# Nanobody design against the putative ribonuclease VapC43

Target, bacterial putative ribonuclease VapC43: MSFGIDVNILLYASDRSSPWHEKASAFLQRCAAGSEVFCIAWVTAQSYLRMATHGSIFAQPLSADEAAGNVEALLALPHCRALWEDEGFWEVYR

Starting nanobody, numbered sequentially like the target: QVQLQESGGGLVQAGGSLRLSCAASGSISSRYFRGWYRQAPGKQREFVAISGSFPYLYAGSVKGRFTISRDNAKNTVYLQMNSLEPEDTAVYYCNVRRSSRKYWGQGTQVTVSA

Backbone model:
Amino acid sequence: MSFGIDVNILLYASDRSSPWHEKASAFLQRCAAGSEVFCIAWVTAQSYLRMATHGSIFAQPLSADEAAGNVEALLALPHCRALWEDEGFWEVYR
Amino acid sequence: QVQLQESGGGLVQAGGSLRLSCAASGSISSRYFRGWYRQAPGKQREFVAISGSFPYLYAGSVKGRFTISRDNAKNTVYLQMNSLEPEDTAVYYCNVRRSSRKYWGQGTQVTVSA
């Protein structure tokens, strides 16, 4: 059984000022250390890139490279899967 | 123009510790560090530890034993490896990504004897 990562988990983990930062970070670590497959949907990746780089959302927004790198770091996990039709979309969009 | 140099590998007895270093040169900052990977002979490269701009994530087999740290002033990322086991024997690589390009070092050998 697999599940999708909510974009808010990624945003909270990216924002040390969030009151949910520690819980989100701990959740991602459990995902990485466990064996259950988890997924990042295209809309999740797209929303994360948009929101994590937006100055009106974060006091210290991420660069596009940093945000894309966070997604790619998760996708490098052996049990993390991308749910998008073509990796070509990722290379073009990013 | 970007070069990554892993160092700190060696031969160690089980239970021992090593600290690997990944120094970047050229235009790449250690803040773009993506992770540590390892490859044992005859096996595929596997994830050891990865980082973005915030949480450091570890493979289950190394969690609690390995720790990433960064020294941005020295443009270097470290992997502290404690309680080493023979199964940790591998060539260890760091990687960095900036823009669309990924950069890898040559690797540093870690050998853990029983």
């Amino acid at each position: 059984m697999s599940f999708g990562i909510d974009v808010n988990i990624l945003l909270y983990a990216s924002d040390r000022s969030s009151p949910w930062h520690e819980k989100a970070s701990a959740f991602l670590q459990r995902c990485a250390a466990g064996s259950e497959v988890f997924c990042i949907a295209w809309v999740t990746a797209q929303s994360y890139l948009r929101m994590a780089t937006h100055g009106s959302i974060f006091a210290q927004p991420l660069s596009a490279d940093e945000a894309a790198g966070n997604v790619e770091a998760l996708l490098a996990l052996p049990h993390c899967r991308a749910l998008w039709e073509d990796e070509g979309f990722w290379e073009v969009y990013r | 123009q970007v070069q990554l140099q892993e160092s700190g590998g060696g031969l160690v007895q089980a239970g021992g510790s090593l600290r690997l270093s990944c120094a970047a040169s050229g235009s790449i900052s250690s803040r773009y560090f993506r992770g540590w990977y390892r490859q044992a002979p005859g096996k595929q490269r596997e994830f050891v530890a990865i980082s973005g701009s915030f949480p450091y994530l570890y493979a289950g087999s190394v969690k609690g034993r390995f720790t990433i740290s960064r020294d941005n002033a020295k443009n270097t990322v470290y992997l502290q490896m404690n309680s080493l086991e023979p199964e940790d024997t591998a060539v260890y690589y760091c990687n960095v990504r900036r823009s669309s390009r990924k950069y890898w070092g040559q690797g540093t050998q870690v050998t853990v004897s029983a």

All structures and outcomes here are computed predictions, not experimental measurements.

## Round 1: Y32V+Y56E

Y32V+Y56E leaves the predicted hold on the target about as it is in the starting design, the first baseline. In CDR1, Y32 grazes target D65 and valine grazes E66 instead. In CDR2, either side chain at 56 only skims target Q29. Binder S53 loses its backbone hydrogen bond to target N70 without evident cost.

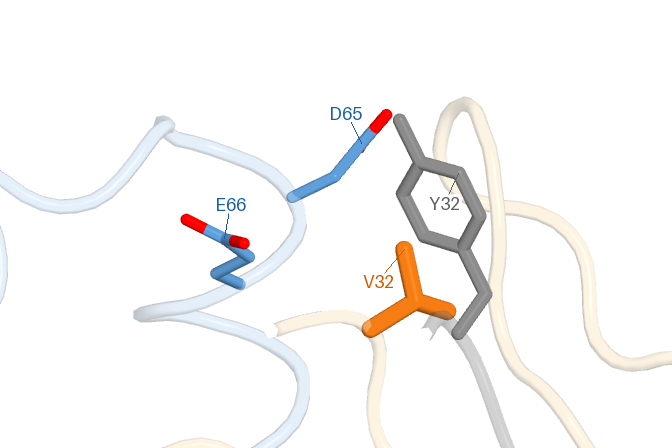
Y32V beside target D65 and E66, with the old side chain gray, the new one orange and target residues blue. These views use one predicted model apiece and draw its polar contacts as dashes; the description keeps to bonds found in a majority of the models.

## Round 2: F54L+R97N

The F54L+R97N variant is predicted to bind about as well as the baseline. In CDR2, F54 rests against target A13 and N70; leucine, also hydrophobic, meets N70 and L74, while binder P55 takes over A13 and S53 reaches L62. This redistribution may compensate for the ring. CDR3 position 97 stays marginal to target E72.

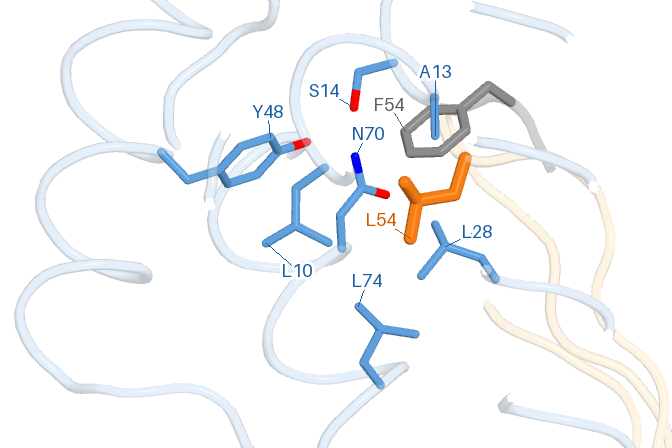
F54L with target A13, N70 and L74.

## Round 3: Y32H+S53N

Predicted binding under Y32H+S53N is preserved. Histidine gives up the faint contact of Y32 with target D65. Asparagine at 53 adds contact with target L62 and E66, to no net benefit, and keeps the hydrogen bond to N70, which uses the binder's backbone.

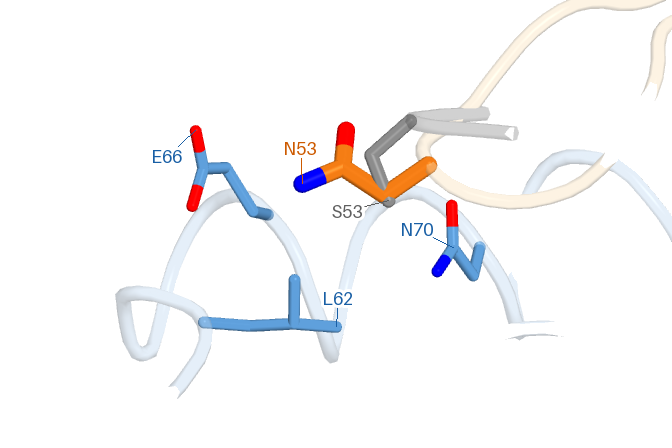
S53N with target L62, E66 and N70.

## Round 4: F54S

For F54S, predicted binding moves neither up nor down. The small serine only brushes target A13, S14, H21 and N70, while binder Y58 settles against target Q29. The phenylalanine ring thus appears dispensable.

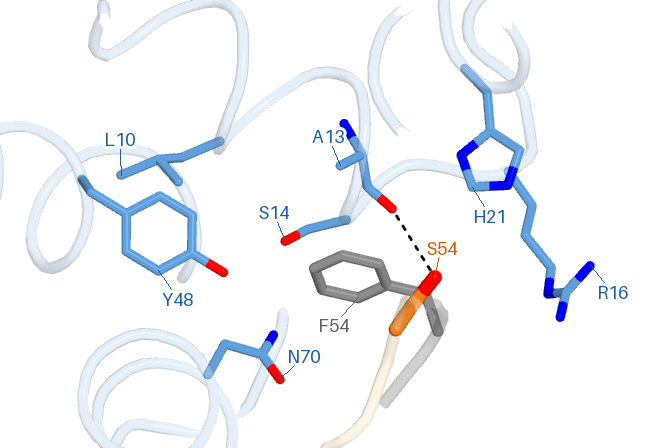
F54S with target A13, S14, H21 and N70.

## Round 5: S51N+F54L

S51N+F54L leaves the modelled grip essentially unchanged. In CDR2, asparagine loses the slight touch of S51 on target A73. L54 keeps the ring's partners, target A13 and N70, and adds S14 and L74, with binder P55 again meeting A13. Broader contact brings no gain, so the starting design remains the baseline.

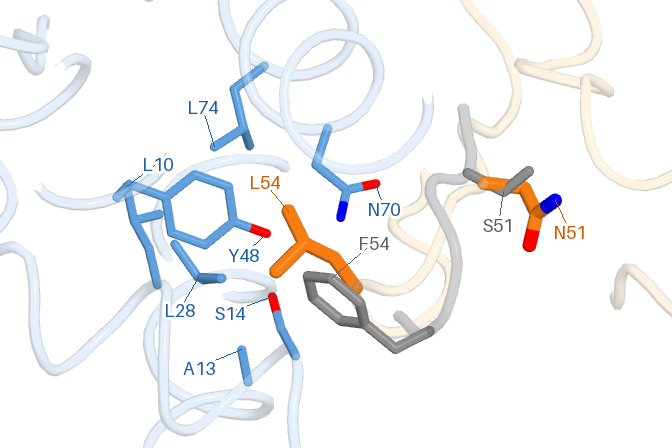
F54L, in the S51N+F54L variant, with target A13, S14, N70 and L74.

## Round 6: P55L

The P55L variant is predicted to be a stronger binder than the baseline, and replaces it. Proline in CDR2 scarcely reaches target A13 and S25, whereas leucine lies against helical L74; binder S53 also gains contact with target E66. The benefit plausibly comes from burying hydrophobic surface, from freeing the loop of proline's constraint, or both.

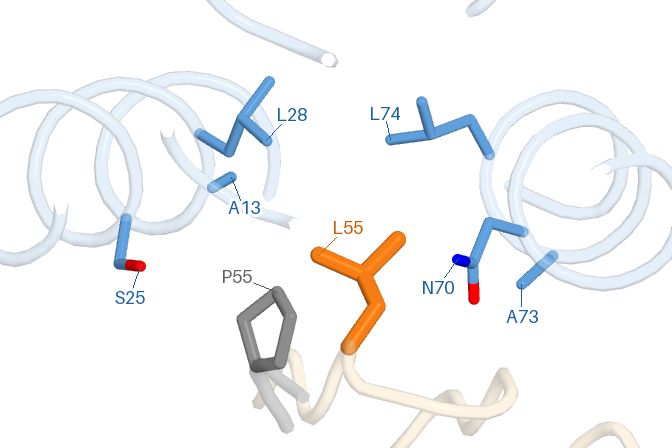
P55L with target A13, S25 and L74.

## Round 7: L57I+Y58V

Predicted binding under L57I+Y58V is severely impaired. In the baseline, CDR2 residue L57 sits against target L28, Q29 and A32, and the backbone of Y58 hydrogen-bonds to Q29. The variant cannot be placed reliably, so its contacts are unknown. Both replacements branch close to the backbone and may fit this helix poorly, but neither can be blamed alone.

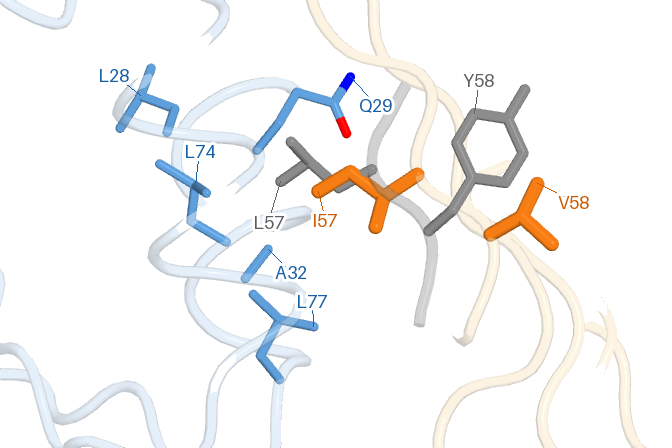
L57I+Y58V with target L28, Q29 and A32.

## Round 8: Y58L+R97F

With Y58L+R97F, predicted binding moves downward. L58 retains the backbone hydrogen bond to target Q29, and F97 rests on A76, which arginine only skims along with E72 and L75. These contacts do not explain the decline; losing either the ring at 58 or the charge at 97 could matter.

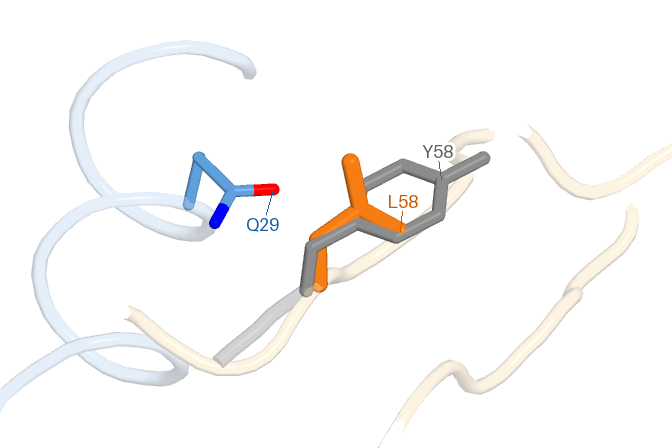
Y58L beside target Q29.

## Round 9: F54Y+L57F

F54Y+L57F leaves the predicted hold much as it was. F54 now only grazes target N70; tyrosine meets S14 and L62 and bonds to N70 through its backbone. F57 keeps target L28 and A32, exchanging Q29 for A73, L74 and L77, a nonpolar patch suited to a ring. Binder L55 gains contact with A13 and a backbone bond to N70, yet the pair offers no net advantage.

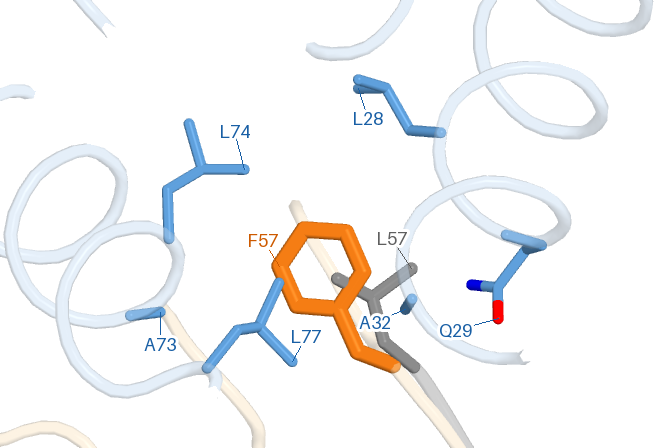
L57F with target L28, A32, A73, L74 and L77.

## Round 10: F54R

The F54R variant is computed to bind on a par with the baseline. In place of phenylalanine's faint contact with target N70, the long arginine reaches a target loop, hydrogen-bonding to the backbone of Q60 and lying along L62. Position 54 apparently tolerates charge as well.

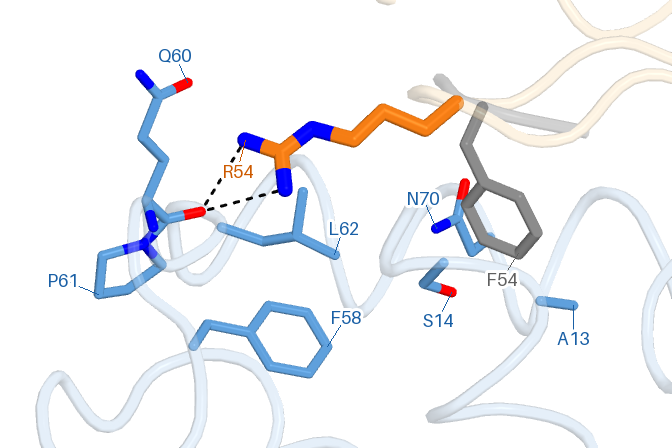
F54R with target Q60, L62 and N70.

## Round 11: G52K+F54G

Predicted binding under G52K+F54G is greatly impaired. Baseline G52, in CDR2, lightly touches target G69, N70 and A73, and F54 skims N70; the variant yields no trustworthy arrangement. Since serine is tolerated at 54, lysine crowding the target helix is the likelier cause, although glycine at 54 could also loosen the loop.

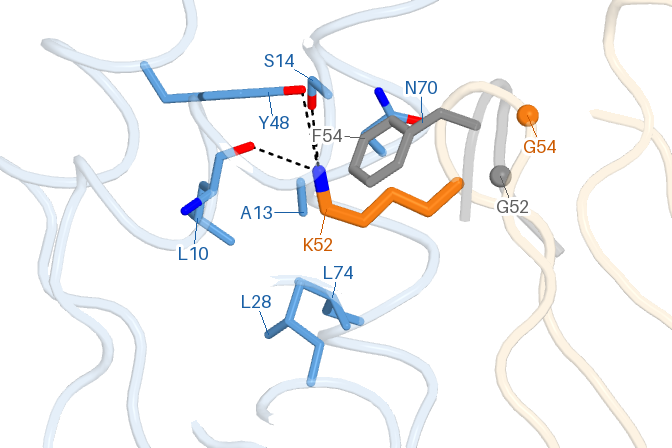
G52K+F54G with target A13, N70 and L74.

## Round 12: G52S+Y58F

For G52S+Y58F, predicted binding shows no clear shift. Serine turns the light touch of G52 into firmer contact with target N70, suggesting room for a small side chain. F58 keeps the backbone bond to target Q29, and the tyrosine hydroxyl seems unnecessary.

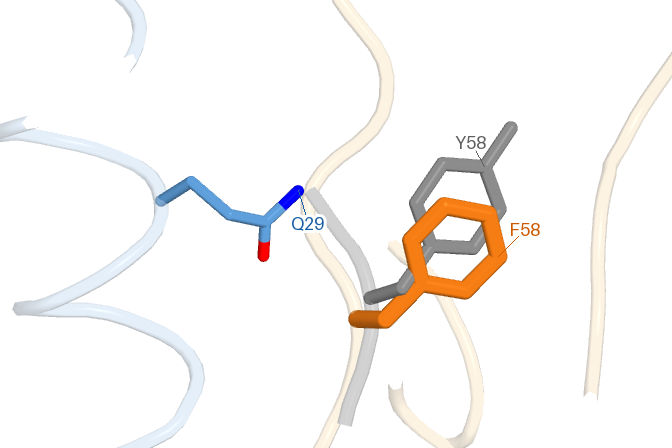
Y58F beside target Q29.

## Round 13: L55V+Y58I

L55V+Y58I leaves the predicted hold looser than the baseline's. The shorter valine contacts target N70 instead of L74. I58 keeps the backbone bond and leans on target Q29, while framework K63 loses Q29 and binder L57 gains target L77. Either change may be responsible, though every variant lacking a ring at 58 has declined.

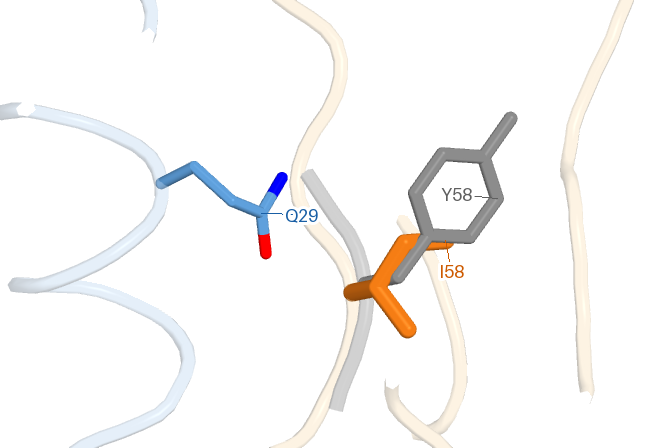
Y58I beside target Q29.

## Round 14: R31S+F54Y

The R31S+F54Y variant is a stronger predicted binder and becomes the baseline. In CDR1, serine gives up the salt bridge from R31 to target D65, while neighbouring Y32 settles onto D65 and E66. Y54 meets target S14, R16 and L62, where phenylalanine only grazes N70. Binder L57 gains target L74 and I50 loses L77. Better seating of the loops may outweigh the salt bridge, but neither change is tested alone.

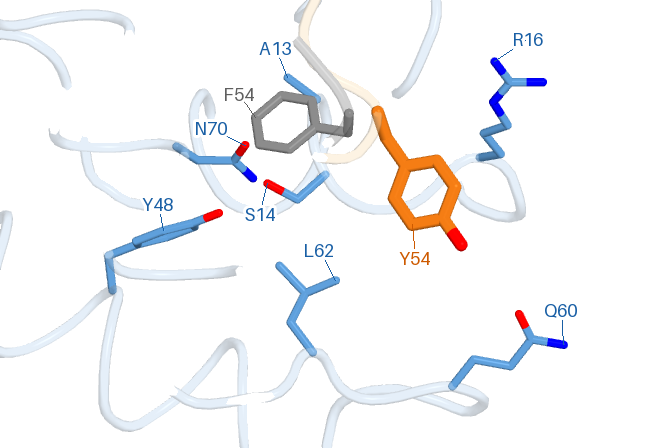
F54Y with target S14, R16, L62 and N70.

## Round 15: F33V+Y54R

Predicted binding under F33V+Y54R is improved, and both changes enter the baseline. In CDR1, F33 covers target E72, A73 and A76; valine shifts along that helix to G69, E72 and A73. R54 leaves target S14 and R16, keeps L62, and lies against Q60, hydrogen-bonding to its backbone.

Binder Y32 releases target D65 and E66, and L55 releases L74. In exchange, binder S30 hydrogen-bonds to E66, S31 contacts D65, and CDR3 residue R98 forms a salt bridge with D65. The smaller valine may let polar groups approach this acidic patch, although the gain belongs to the pair.

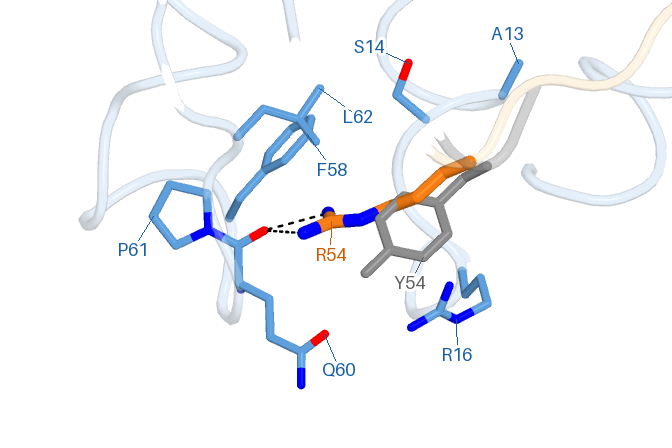
Y54R with target S14, R16, Q60 and L62.

## Round 16: G52P

With G52P, predicted binding falls. Proline presses on target N70 and A73, which glycine only brushes. Binder L55 gains target A13, but V33 loses E72, I50 loses A76 and L57 loses L74. The rigid ring probably props the binder away from the helix.

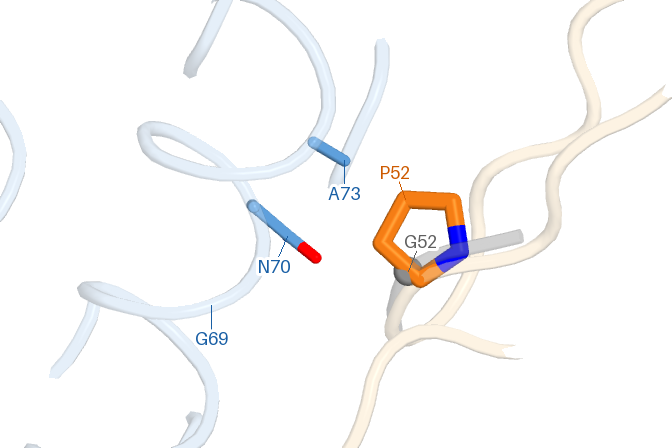
G52P with target G69, N70 and A73.

## Round 17: G52L

G52L leaves the modelled hold far looser than the baseline's. Leucine pushes against target N70 and L74, where glycine merely skims N70 and A73. Binder R54 gains target S14 and L55 moves from N70 to A13, while V33 again loses E72 and I50 loses A76. Bulk here seems to displace the surrounding interface.

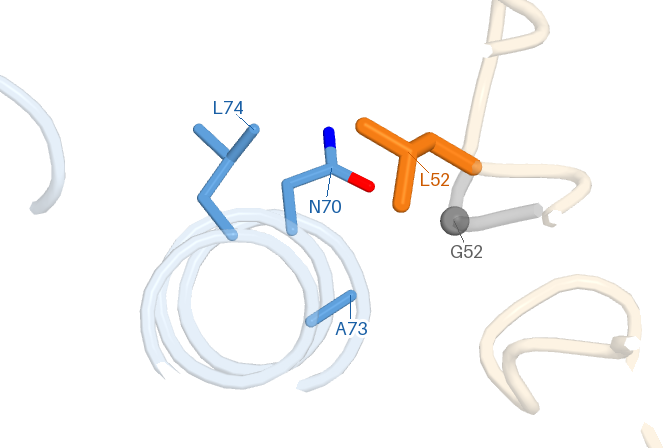
G52L with target N70, A73 and L74.

## The final design

The best design is that of round 15, carrying R31S+F33V+F54R+P55L relative to the start. Its interface is confidently modelled, and its predicted binding is far better than the starting nanobody's.

Final sequence: QVQLQESGGGLVQAGGSLRLSCAASGSISSSYVRGWYRQAPGKQREFVAISGSRLYLYAGSVKGRFTISRDNAKNTVYLQMNSLEPEDTAVYYCNVRRSSRKYWGQGTQVTVSA

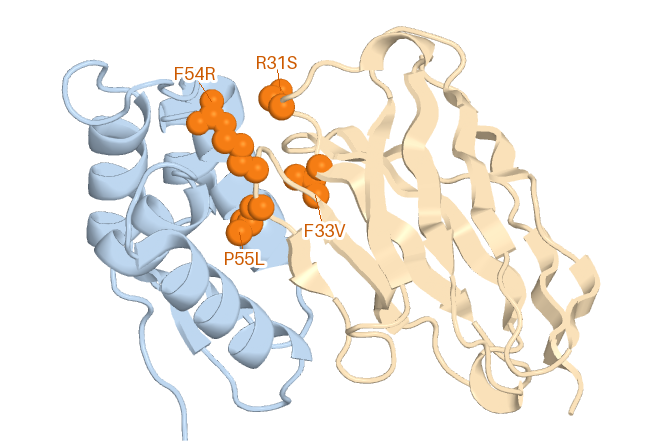
The final complex, with the target pale blue, the binder pale orange and side chains that differ from the start as orange spheres.

## What the target wants from a binder

The predictions favor nonpolar side chains against the target's helices and adjoining loop: binder V33 on G69, E72 and A73, I50 on A73, A76 and L77, framework F47 on L77 and P78, and L57 on L28, A32, L74 and L77. Leucine at 55 is the only gain isolated to one change, though it ends beside target N70 rather than L74.

Polar partners surround this core. Binder S30, S31 and R98 engage the acidic target D65 and E66, although R98 also sits near the like-charged R94, and binder S99 bonds to target E72 and E91. The backbones of binder S53 and Y58 bond to target N70 and Q29, respectively. Position 54 accepts varied side chains, with arginine reaching the target's Q60 loop.

Above all, the predictions favor keeping position 52 small: glycine, or perhaps serine, and not proline, leucine or probably lysine. They also favor a ring at 58 over an aliphatic side chain, though that evidence comes only from paired changes. Extra contact is a poor guide by itself, particularly when it displaces neighbouring residues from the target.